Reading a nanobody interface on DNA polymerase III subunit chi

The target is DNA polymerase III subunit chi from Gammaproteobacteria.

Target sequence: MPPRATEPAAAVATRIEFYVLATAGEAACLATACRLVDKARSQGLSVWIRTTSAAQSAAIDRELWTWRRGSFIAHRIHAPGRRPWPVLIGTGAPPESHRALLLNLADDVPDGFEACSRLIEIVDAREDILAASRARYKVYRDRGFAPSTVRL

Starting nanobody, the first parent, numbered sequentially along the chain: QVQLVESGGGSVQAGGSLRLSCAASGSTFVPGSMGWYRQAPGKQRELVAAISLGGRTKYADFVKGRFTISRDNAKNTVYLQMNSLKPEDTAVYYCKAIGLYGELDDDDGNYWGQGTQVTVSS

The two are predicted to dock like this:
Amino acid sequence: MPPRATEPAAAVATRIEFYVLATAGEAACLATACRLVDKARSQGLSVWIRTTSAAQSAAIDRELWTWRRGSFIAHRIHAPGRRPWPVLIGTGAPPESHRALLLNLADDVPDGFEACSRLIEIVDAREDILAASRARYKVYRDRGFAPSTVRL
Amino acid sequence: QVQLVESGGGSVQAGGSLRLSCAASGSTFVPGSMGWYRQAPGKQRELVAAISLGGRTKYADFVKGRFTISRDNAKNTVYLQMNSLKPEDTAVYYCKAIGLYGELDDDDGNYWGQGTQVTVSS
Repeated sequence: MPPRATEPAAAVATRIEFYVLATAGEAACLATACRLVDKARSQGLSVWIRTTSAAQSAAIDRELWTWRRGSFIAHRIHAPGRRPWPVLIGTGAPPESHRALLLNLADDVPDGFEACSRLIEIVDAREDILAASRARYKVYRDRGFAPSTVRL
Repeated sequence: QVQLVESGGGSVQAGGSLRLSCAASGSTFVPGSMGWYRQAPGKQRELVAAISLGGRTKYADFVKGRFTISRDNAKNTVYLQMNSLKPEDTAVYYCKAIGLYGELDDDDGNYWGQGTQVTVSS
């Protein structure tokens, strides 16, 4: 009798959540991302913020800077032996050190999401953003994940 | 389990106004398109107005500017403001919602309310 055959696979599977905003606009997405990063950091989690372009990376970087002024690291000079930054922004797959939370701001399925504990999709009410989110939702379902939705 | 709850129906005299509301319930349900249909006795159910999650609207020709559809996305609620009502507007009005991702889960994605009666007397 294989008792493990009846065990849920939830501890292995990435938890995928779609945070669906009531309003259209990139500003609301960026503000939401900052709130989620702040919460994740208060819990000691590293965060990979996945973007589609250098311009989007600059936008979220600036939003994090201005939103988190009280906890900013702008006065730290990078030098040998300093700890790496717990929040990273990039267009590719998350490095091994940043697989606790993948925060997807891009419009395609993030490379390497299956290795992450959590994947959060932030979706605002612009029609093209909604359409791209439906395509990603289908990919996750087709690959056997069970995404959930959160209305913001 | 998704439920749509209509309210605001009733009886008015011609020229009057009514405001219909429909709230979608379900902690994991995010409606995409929402709208209103109506059915008078002996007639087919017909579209009155629809609104996308992003706010684009569509109206049946017979509305002729008398009705306005709107939504509150935070409350998952759609409204139909009905002005200048005519006796021919008498019907059962049904709320419809299509889940943002519902059809991708092999559900039909379409949800209907129980209907609310609107009666317009001359």

Every structure and every outcome described here is computed, and none has been measured.

1. In simulations of the complex with the target, the R56K, Y101R mutant is predicted to bind less favorably than the parent, which is kept. R56 sits in CDR2 and Y101 in CDR3. Neither the parent nor the mutant settles into a reliable placement on the target, so no contact can be compared. R56K preserves positive charge, whereas Y101R exchanges an aromatic ring for a flexible cation; losing the ring may be what hurts, though the pair was tested together.

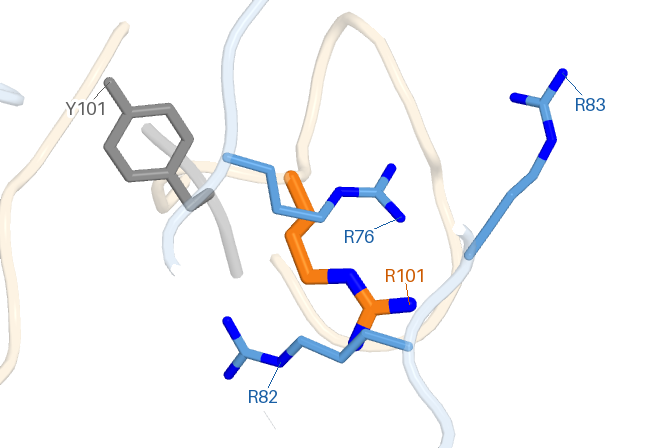
The Y101R swap, with the old side chain in gray, the new one in orange and the target's R76, R82 and R83 in blue. Each close-up shows one of several predicted models, with close polar atoms joined by dashes; the text follows the consensus of the predictions, so the two can differ.

2. For the binder in complex with the target, the S27N, G54T mutant is predicted to be an affinity-neutral change, so the parent stays. S27 lies in CDR1 and G54 in CDR2. Both swaps add modest polar bulk, and G54T also gives a side chain to a residue that had none. The model cannot place either version dependably, so what these residues touch remains unknown. The level result suggests only that the two changes are tolerated together.

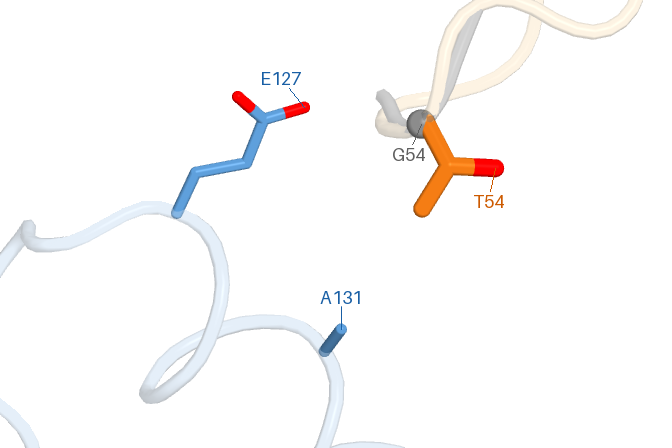
The G54T swap, drawn with the target's E127 and A131.

3. If the binder is given P31Q, L100E and Y101D, it will likely bind the target worse, and the parent carries on. P31 is in CDR1; L100 and Y101 are neighbors in CDR3. The interface is again unresolved before and after. Two of the swaps put acids where the parent has a greasy side chain and an aromatic one, so buried charge is a plausible cost, but the share owed to P31Q cannot be separated.

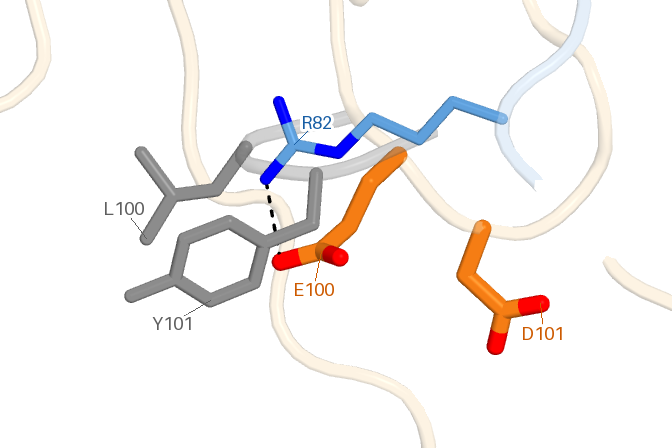
The L100E and Y101D swaps, drawn with the target's R82.

4. When you put T28S, L100V and L104R into the binder, predicted affinity for the target falls, and the parent is retained. T28 belongs to CDR1, the two leucines to CDR3. T28S trims a methyl group, L100V shortens a hydrophobic side chain, and L104R replaces another with a long cation. With no trustworthy contacts on either side, the loss may reflect reduced hydrophobic surface in CDR3, but no single swap can be blamed.

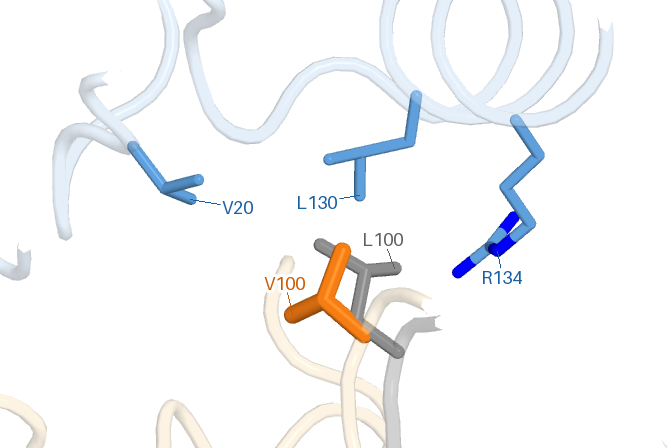
The L100V swap, drawn with the target's V20, L130 and R134.

5. Modeling suggests that, upon S27K and Y101P, the binder loses affinity for the target; the parent is unchanged. The lysine adds positive charge to CDR1, while the proline removes the CDR3 tyrosine's ring and hydroxyl and stiffens the backbone. Neither version has a dependable placement, so the structures do not say which effect matters. Loss of the tyrosine side chain is one reasonable suspect.

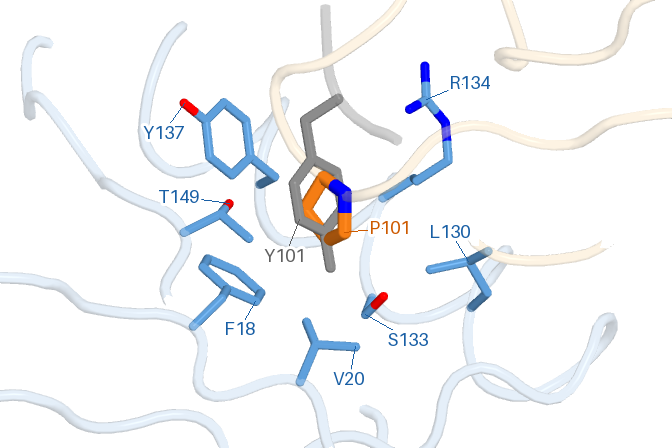
The Y101P swap, drawn with the target's F18, V20, L130, S133, R134, Y137 and T149.

6. It is Y101V and L104W, both in CDR3, whose consequences for binding are reported here: binding is predicted to worsen, and the parent remains in place. Y101V keeps some hydrophobic character but gives up the aromatic ring and the hydroxyl. L104W does the reverse, turning a leucine into a much bulkier aromatic. Contacts are uncertain throughout, so the result may come from the missing tyrosine, the added bulk, or both.

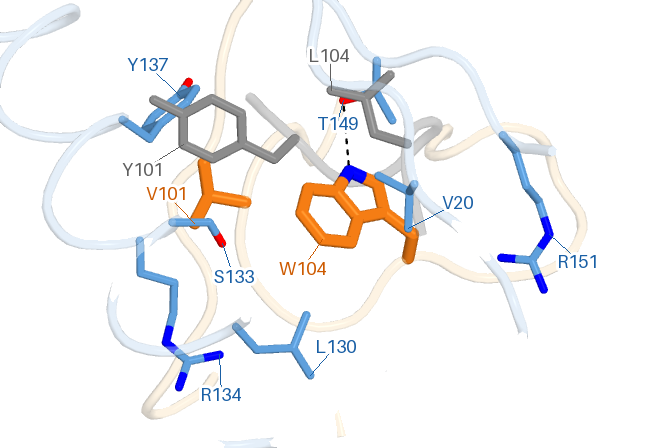
The Y101V and L104W swaps, drawn with target residues including V20, L130, R134 and Y137.

7. In simulations of the complex with the target, the L53I, G54Y, L100S mutant is predicted to bind less favorably than the parent, which goes forward as before. L53 and G54 are adjacent in CDR2, and L100 is in CDR3. L53I is a mild reshaping, G54Y puts a large ring where there was no side chain, and L100S makes a hydrophobic position small and polar. The contacts are not resolved; crowding at 54 or lost hydrophobic surface at 100 could each contribute.

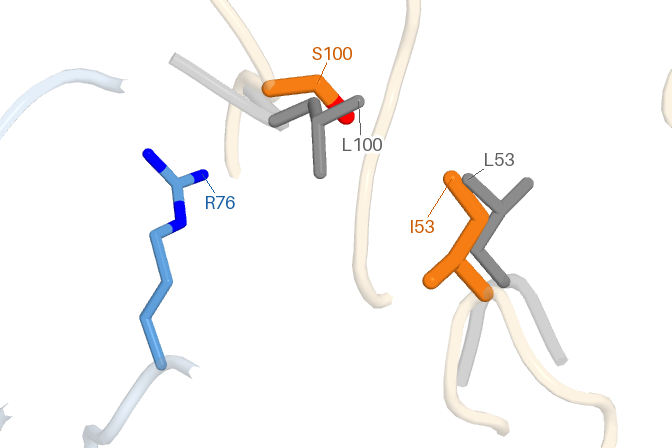
The L53I and L100S swaps, drawn with the target's R76.

8. For the binder in complex with the target, the L100N, D105F mutant is predicted to be an affinity-reducing change, so the parent is not replaced. Both residues are in CDR3. L100N turns a hydrophobic side chain polar, while D105F turns an acid into a large aromatic. Since the model is unsure where either version sits, the cause stays open, although the polar side chain at 100 may be poorly suited to its surroundings.

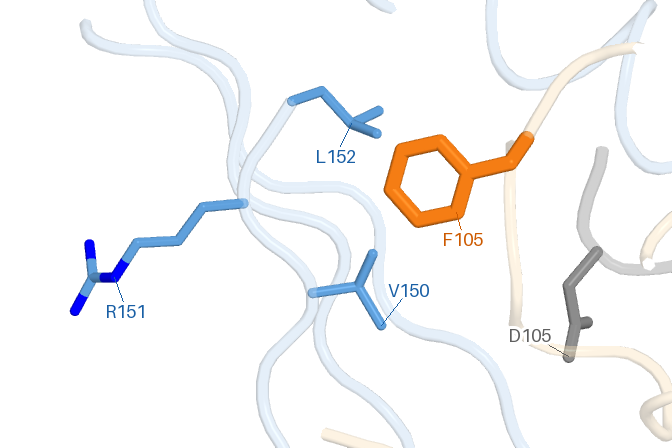
The D105F swap, drawn with the target's V150, R151 and L152.

9. If the binder is given S27F and Y101W, it will likely bind the target worse, and the parent is kept. S27F brings a hydrophobic ring to CDR1; Y101W keeps an aromatic in CDR3 but makes it larger and removes the tyrosine hydroxyl. No reliable contacts are available. Aromaticity at 101 is evidently not enough to rescue this pair, perhaps because tryptophan is too big, though S27F may share the blame.

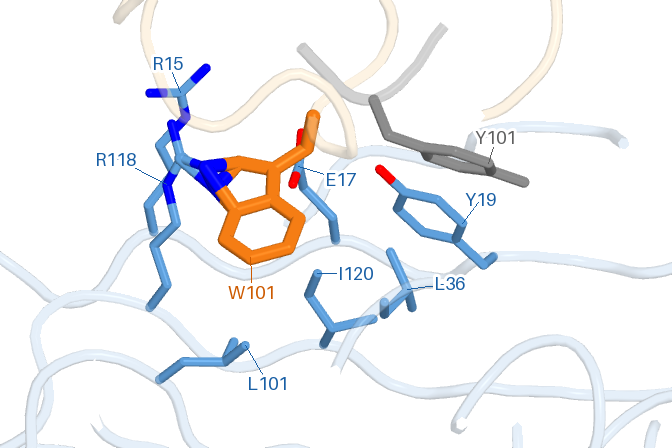
The Y101W swap, drawn with target residues including E17, Y19, L36 and R118.

10. When you put L53F and Y101G into the binder, predicted affinity for the target falls, leaving the parent as it was. L53F enlarges a hydrophobic side chain in CDR2, and Y101G strips CDR3 of the tyrosine side chain altogether while loosening the backbone. Neither complex is placed with confidence. The missing side chain at 101 is a likely contributor, but the larger ring at 53 was never tested apart from it.

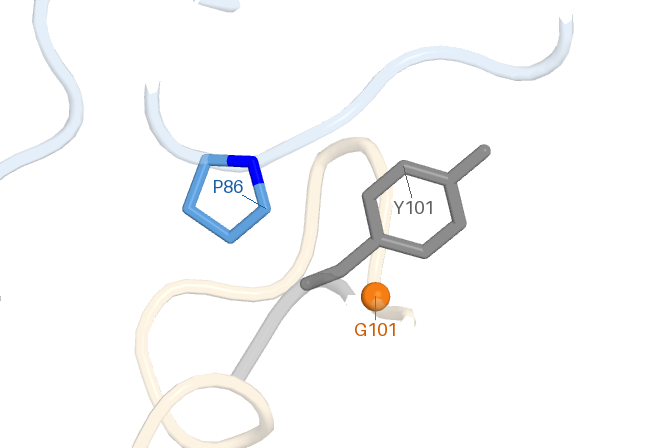
The Y101G swap, drawn with the target's P86.

11. Modeling suggests that, upon Y101T and D105A, the binder loses affinity for the target, and the parent is still the one to build on. Both swaps shrink CDR3 side chains: threonine keeps a hydroxyl but no ring, and alanine drops the aspartate's charge. The interface remains unresolved in both versions. If the loss belongs to position 101, a hydroxyl without the ring does not appear to be sufficient.

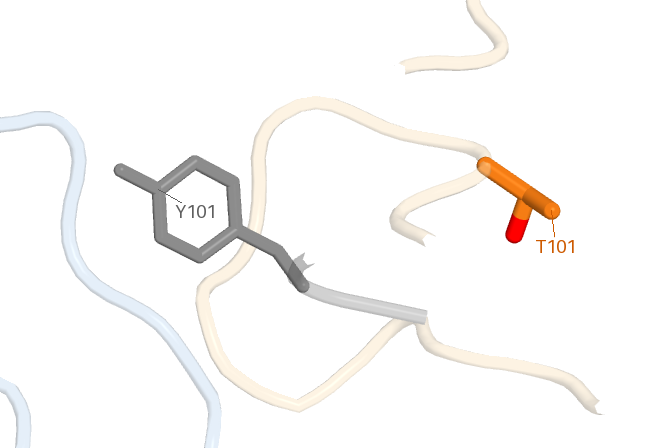
The Y101T swap, with no target residue close enough to be drawn.

12. It is Y101E and D105I, again in CDR3, whose consequences for binding are reported here: binding is predicted to worsen, and the parent holds its place. The pair moves a negative charge, with an acid replacing the tyrosine at 101 and a hydrophobic side chain replacing the acid at 105. No firm contacts show why this fails. Trading an aromatic ring for a charge is a plausible cause, not a proven one.

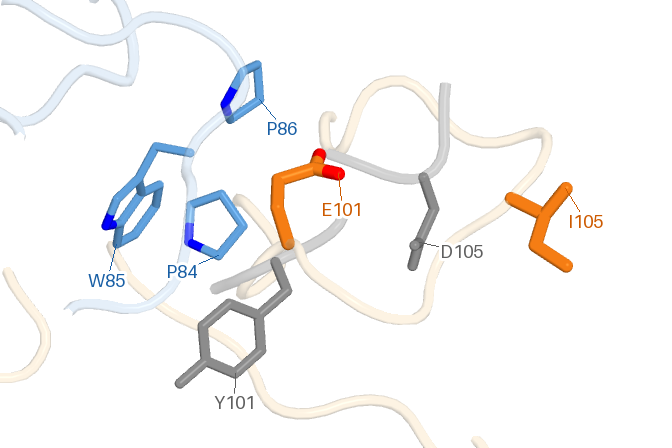
The Y101E and D105I swaps, drawn with the target's P84, W85 and P86.

13. In simulations of the complex with the target, the T28N, E103L mutant is predicted to bind more favorably than the parent, and it becomes the new parent. The old parent had no dependable placement; this mutant has one. In CDR1, the N28 side chain hydrogen-bonds to the backbone of the target's T149 and rests against S148. In CDR3, L103 has no lasting contact. Asparagine's polar amide suits that bond, but the gain belongs to the pair.

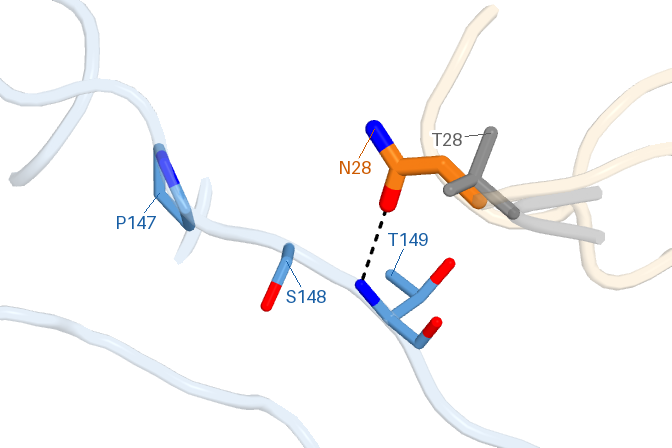
The T28N swap, drawn with the target's P147, S148 and T149.

14. For the binder in complex with the target, the L53R, G99E, L104P mutant is predicted to be a strongly affinity-enhancing change, and it becomes the parent. In CDR2, L53 lay against the target's L130; R53 keeps that contact and its side chain adds a hydrogen bond to the backbone of L21. In CDR3, E99 touches nothing steadily, as G99 did, and P104 gives up L104's contacts with R134 and K138. Elsewhere, R56 now meets E127 and N76 meets R151, while N28 bonds to T149 through its own backbone instead of its side chain. Arginine's length and polarity may help, but the three swaps were not separated.

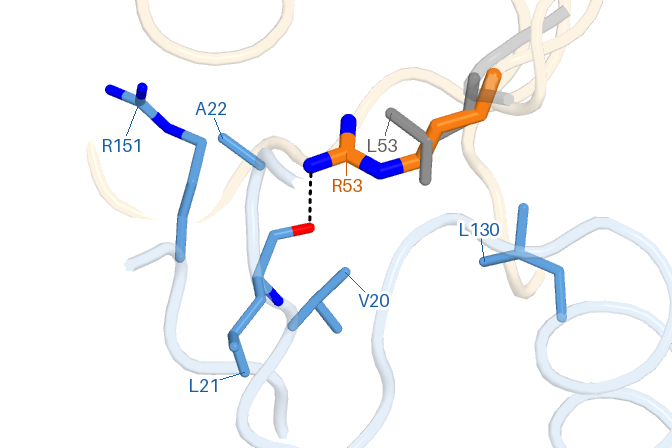
The L53R swap, drawn with the target's V20, L21, A22, L130 and R151.

15. If the binder is given N28T, Y101F and L103E, it will likely bind the target no differently, so the parent stays. T28 loses the backbone hydrogen bond to the target's T149 and only grazes it. F101 still lies against F18, S133, R134, Y137 and T149, but lacks Y101's hydrogen bond to S133. E103 forms a salt bridge with R141, where L103 had no steady partner. These losses and gains may roughly cancel.

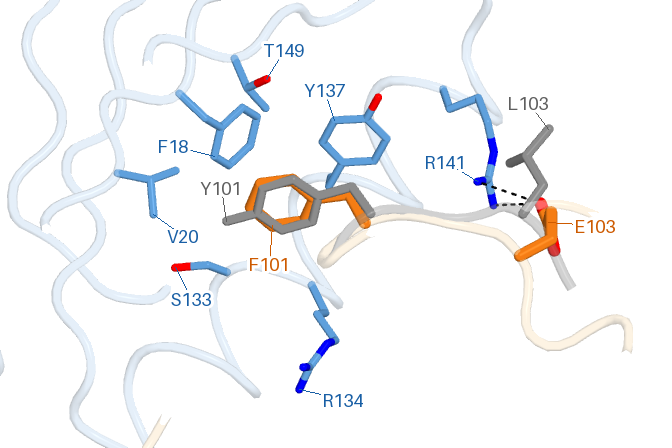
The Y101F and L103E swaps, drawn with target residues including F18, S133, Y137 and R141.

16. When you put G102S and D107E into the binder, predicted affinity for the target rises, and this mutant becomes the parent. Both residues are in CDR3, and neither touches the target steadily before or after. G102S adds a small polar side chain; D107E lengthens an acid without changing its charge. The one listed gain is in CDR1, where F29's backbone now hydrogen-bonds to R151. The contacts do not show how the swaps lead to it.

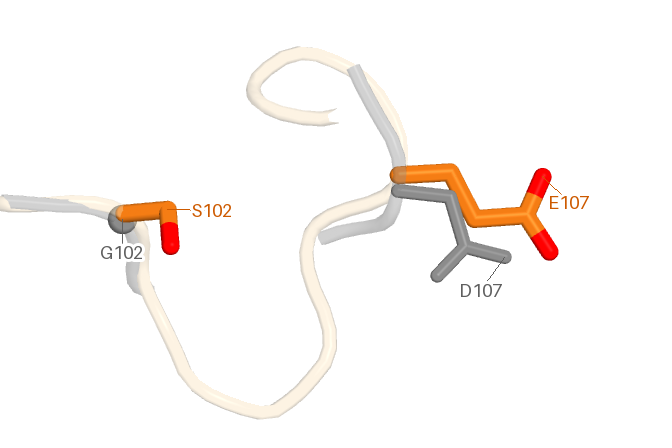
The G102S and D107E swaps, with no target residue close enough to be drawn.

This last mutant is the best design overall, predicted to bind far better than the starting nanobody.

Final nanobody: QVQLVESGGGSVQAGGSLRLSCAASGSNFVPGSMGWYRQAPGKQRELVAAISRGGRTKYADFVKGRFTISRDNAKNTVYLQMNSLKPEDTAVYYCKAIELYSLPDDEDGNYWGQGTQVTVSS

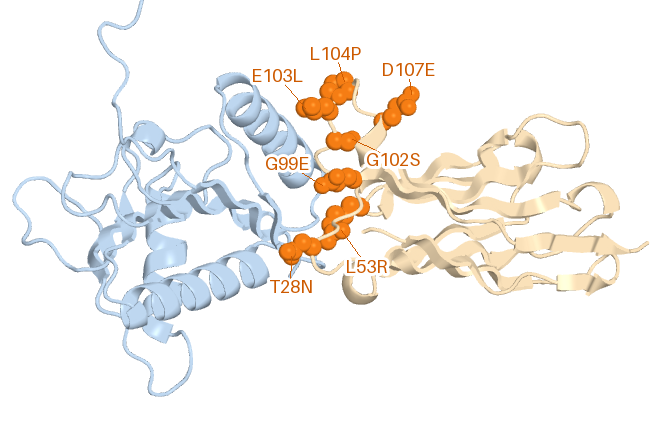
The whole final complex, with the target in pale blue, the binder in pale orange and the side chains that differ from the start as orange spheres.

What the predictions favor is a binder that fills a hydrophobic and aromatic patch while meeting the polar groups around it. In CDR3, position 101 wants a tyrosine-sized ring against the target's F18, S133, R134, Y137 and T149. Phenylalanine was tolerated in a mixed mutant; every other replacement there accompanied a loss, always alongside other swaps. Position 100 favors leucine, which lies against V20, L130 and R134; valine, serine, asparagine and glutamate all appeared in weaker mutants.

In CDR2, arginine at 53 combines contact with V20 and L130 and a hydrogen bond to L21's backbone. S52 and the backbones of G54 and G55 bond to E127, so small residues fit here; threonine at 54 was tolerated, while tyrosine came with a loss. R56 also lies against E127, an oppositely charged partner. In CDR1 and the framework, backbone bonds from N28, F29 and A74 reach T149 and R151, and N73's side chain bonds to A22's backbone.

At 103, leucine lies against R141, and glutamate may serve as well through its salt bridge. The predictions advise against acids at 100 or 101, and against assuming that any large aromatic can replace Y101. The benefits of G99E, L104P, G102S and D107E remain tied to their partners, and none of these four residues shows a steady contact of its own.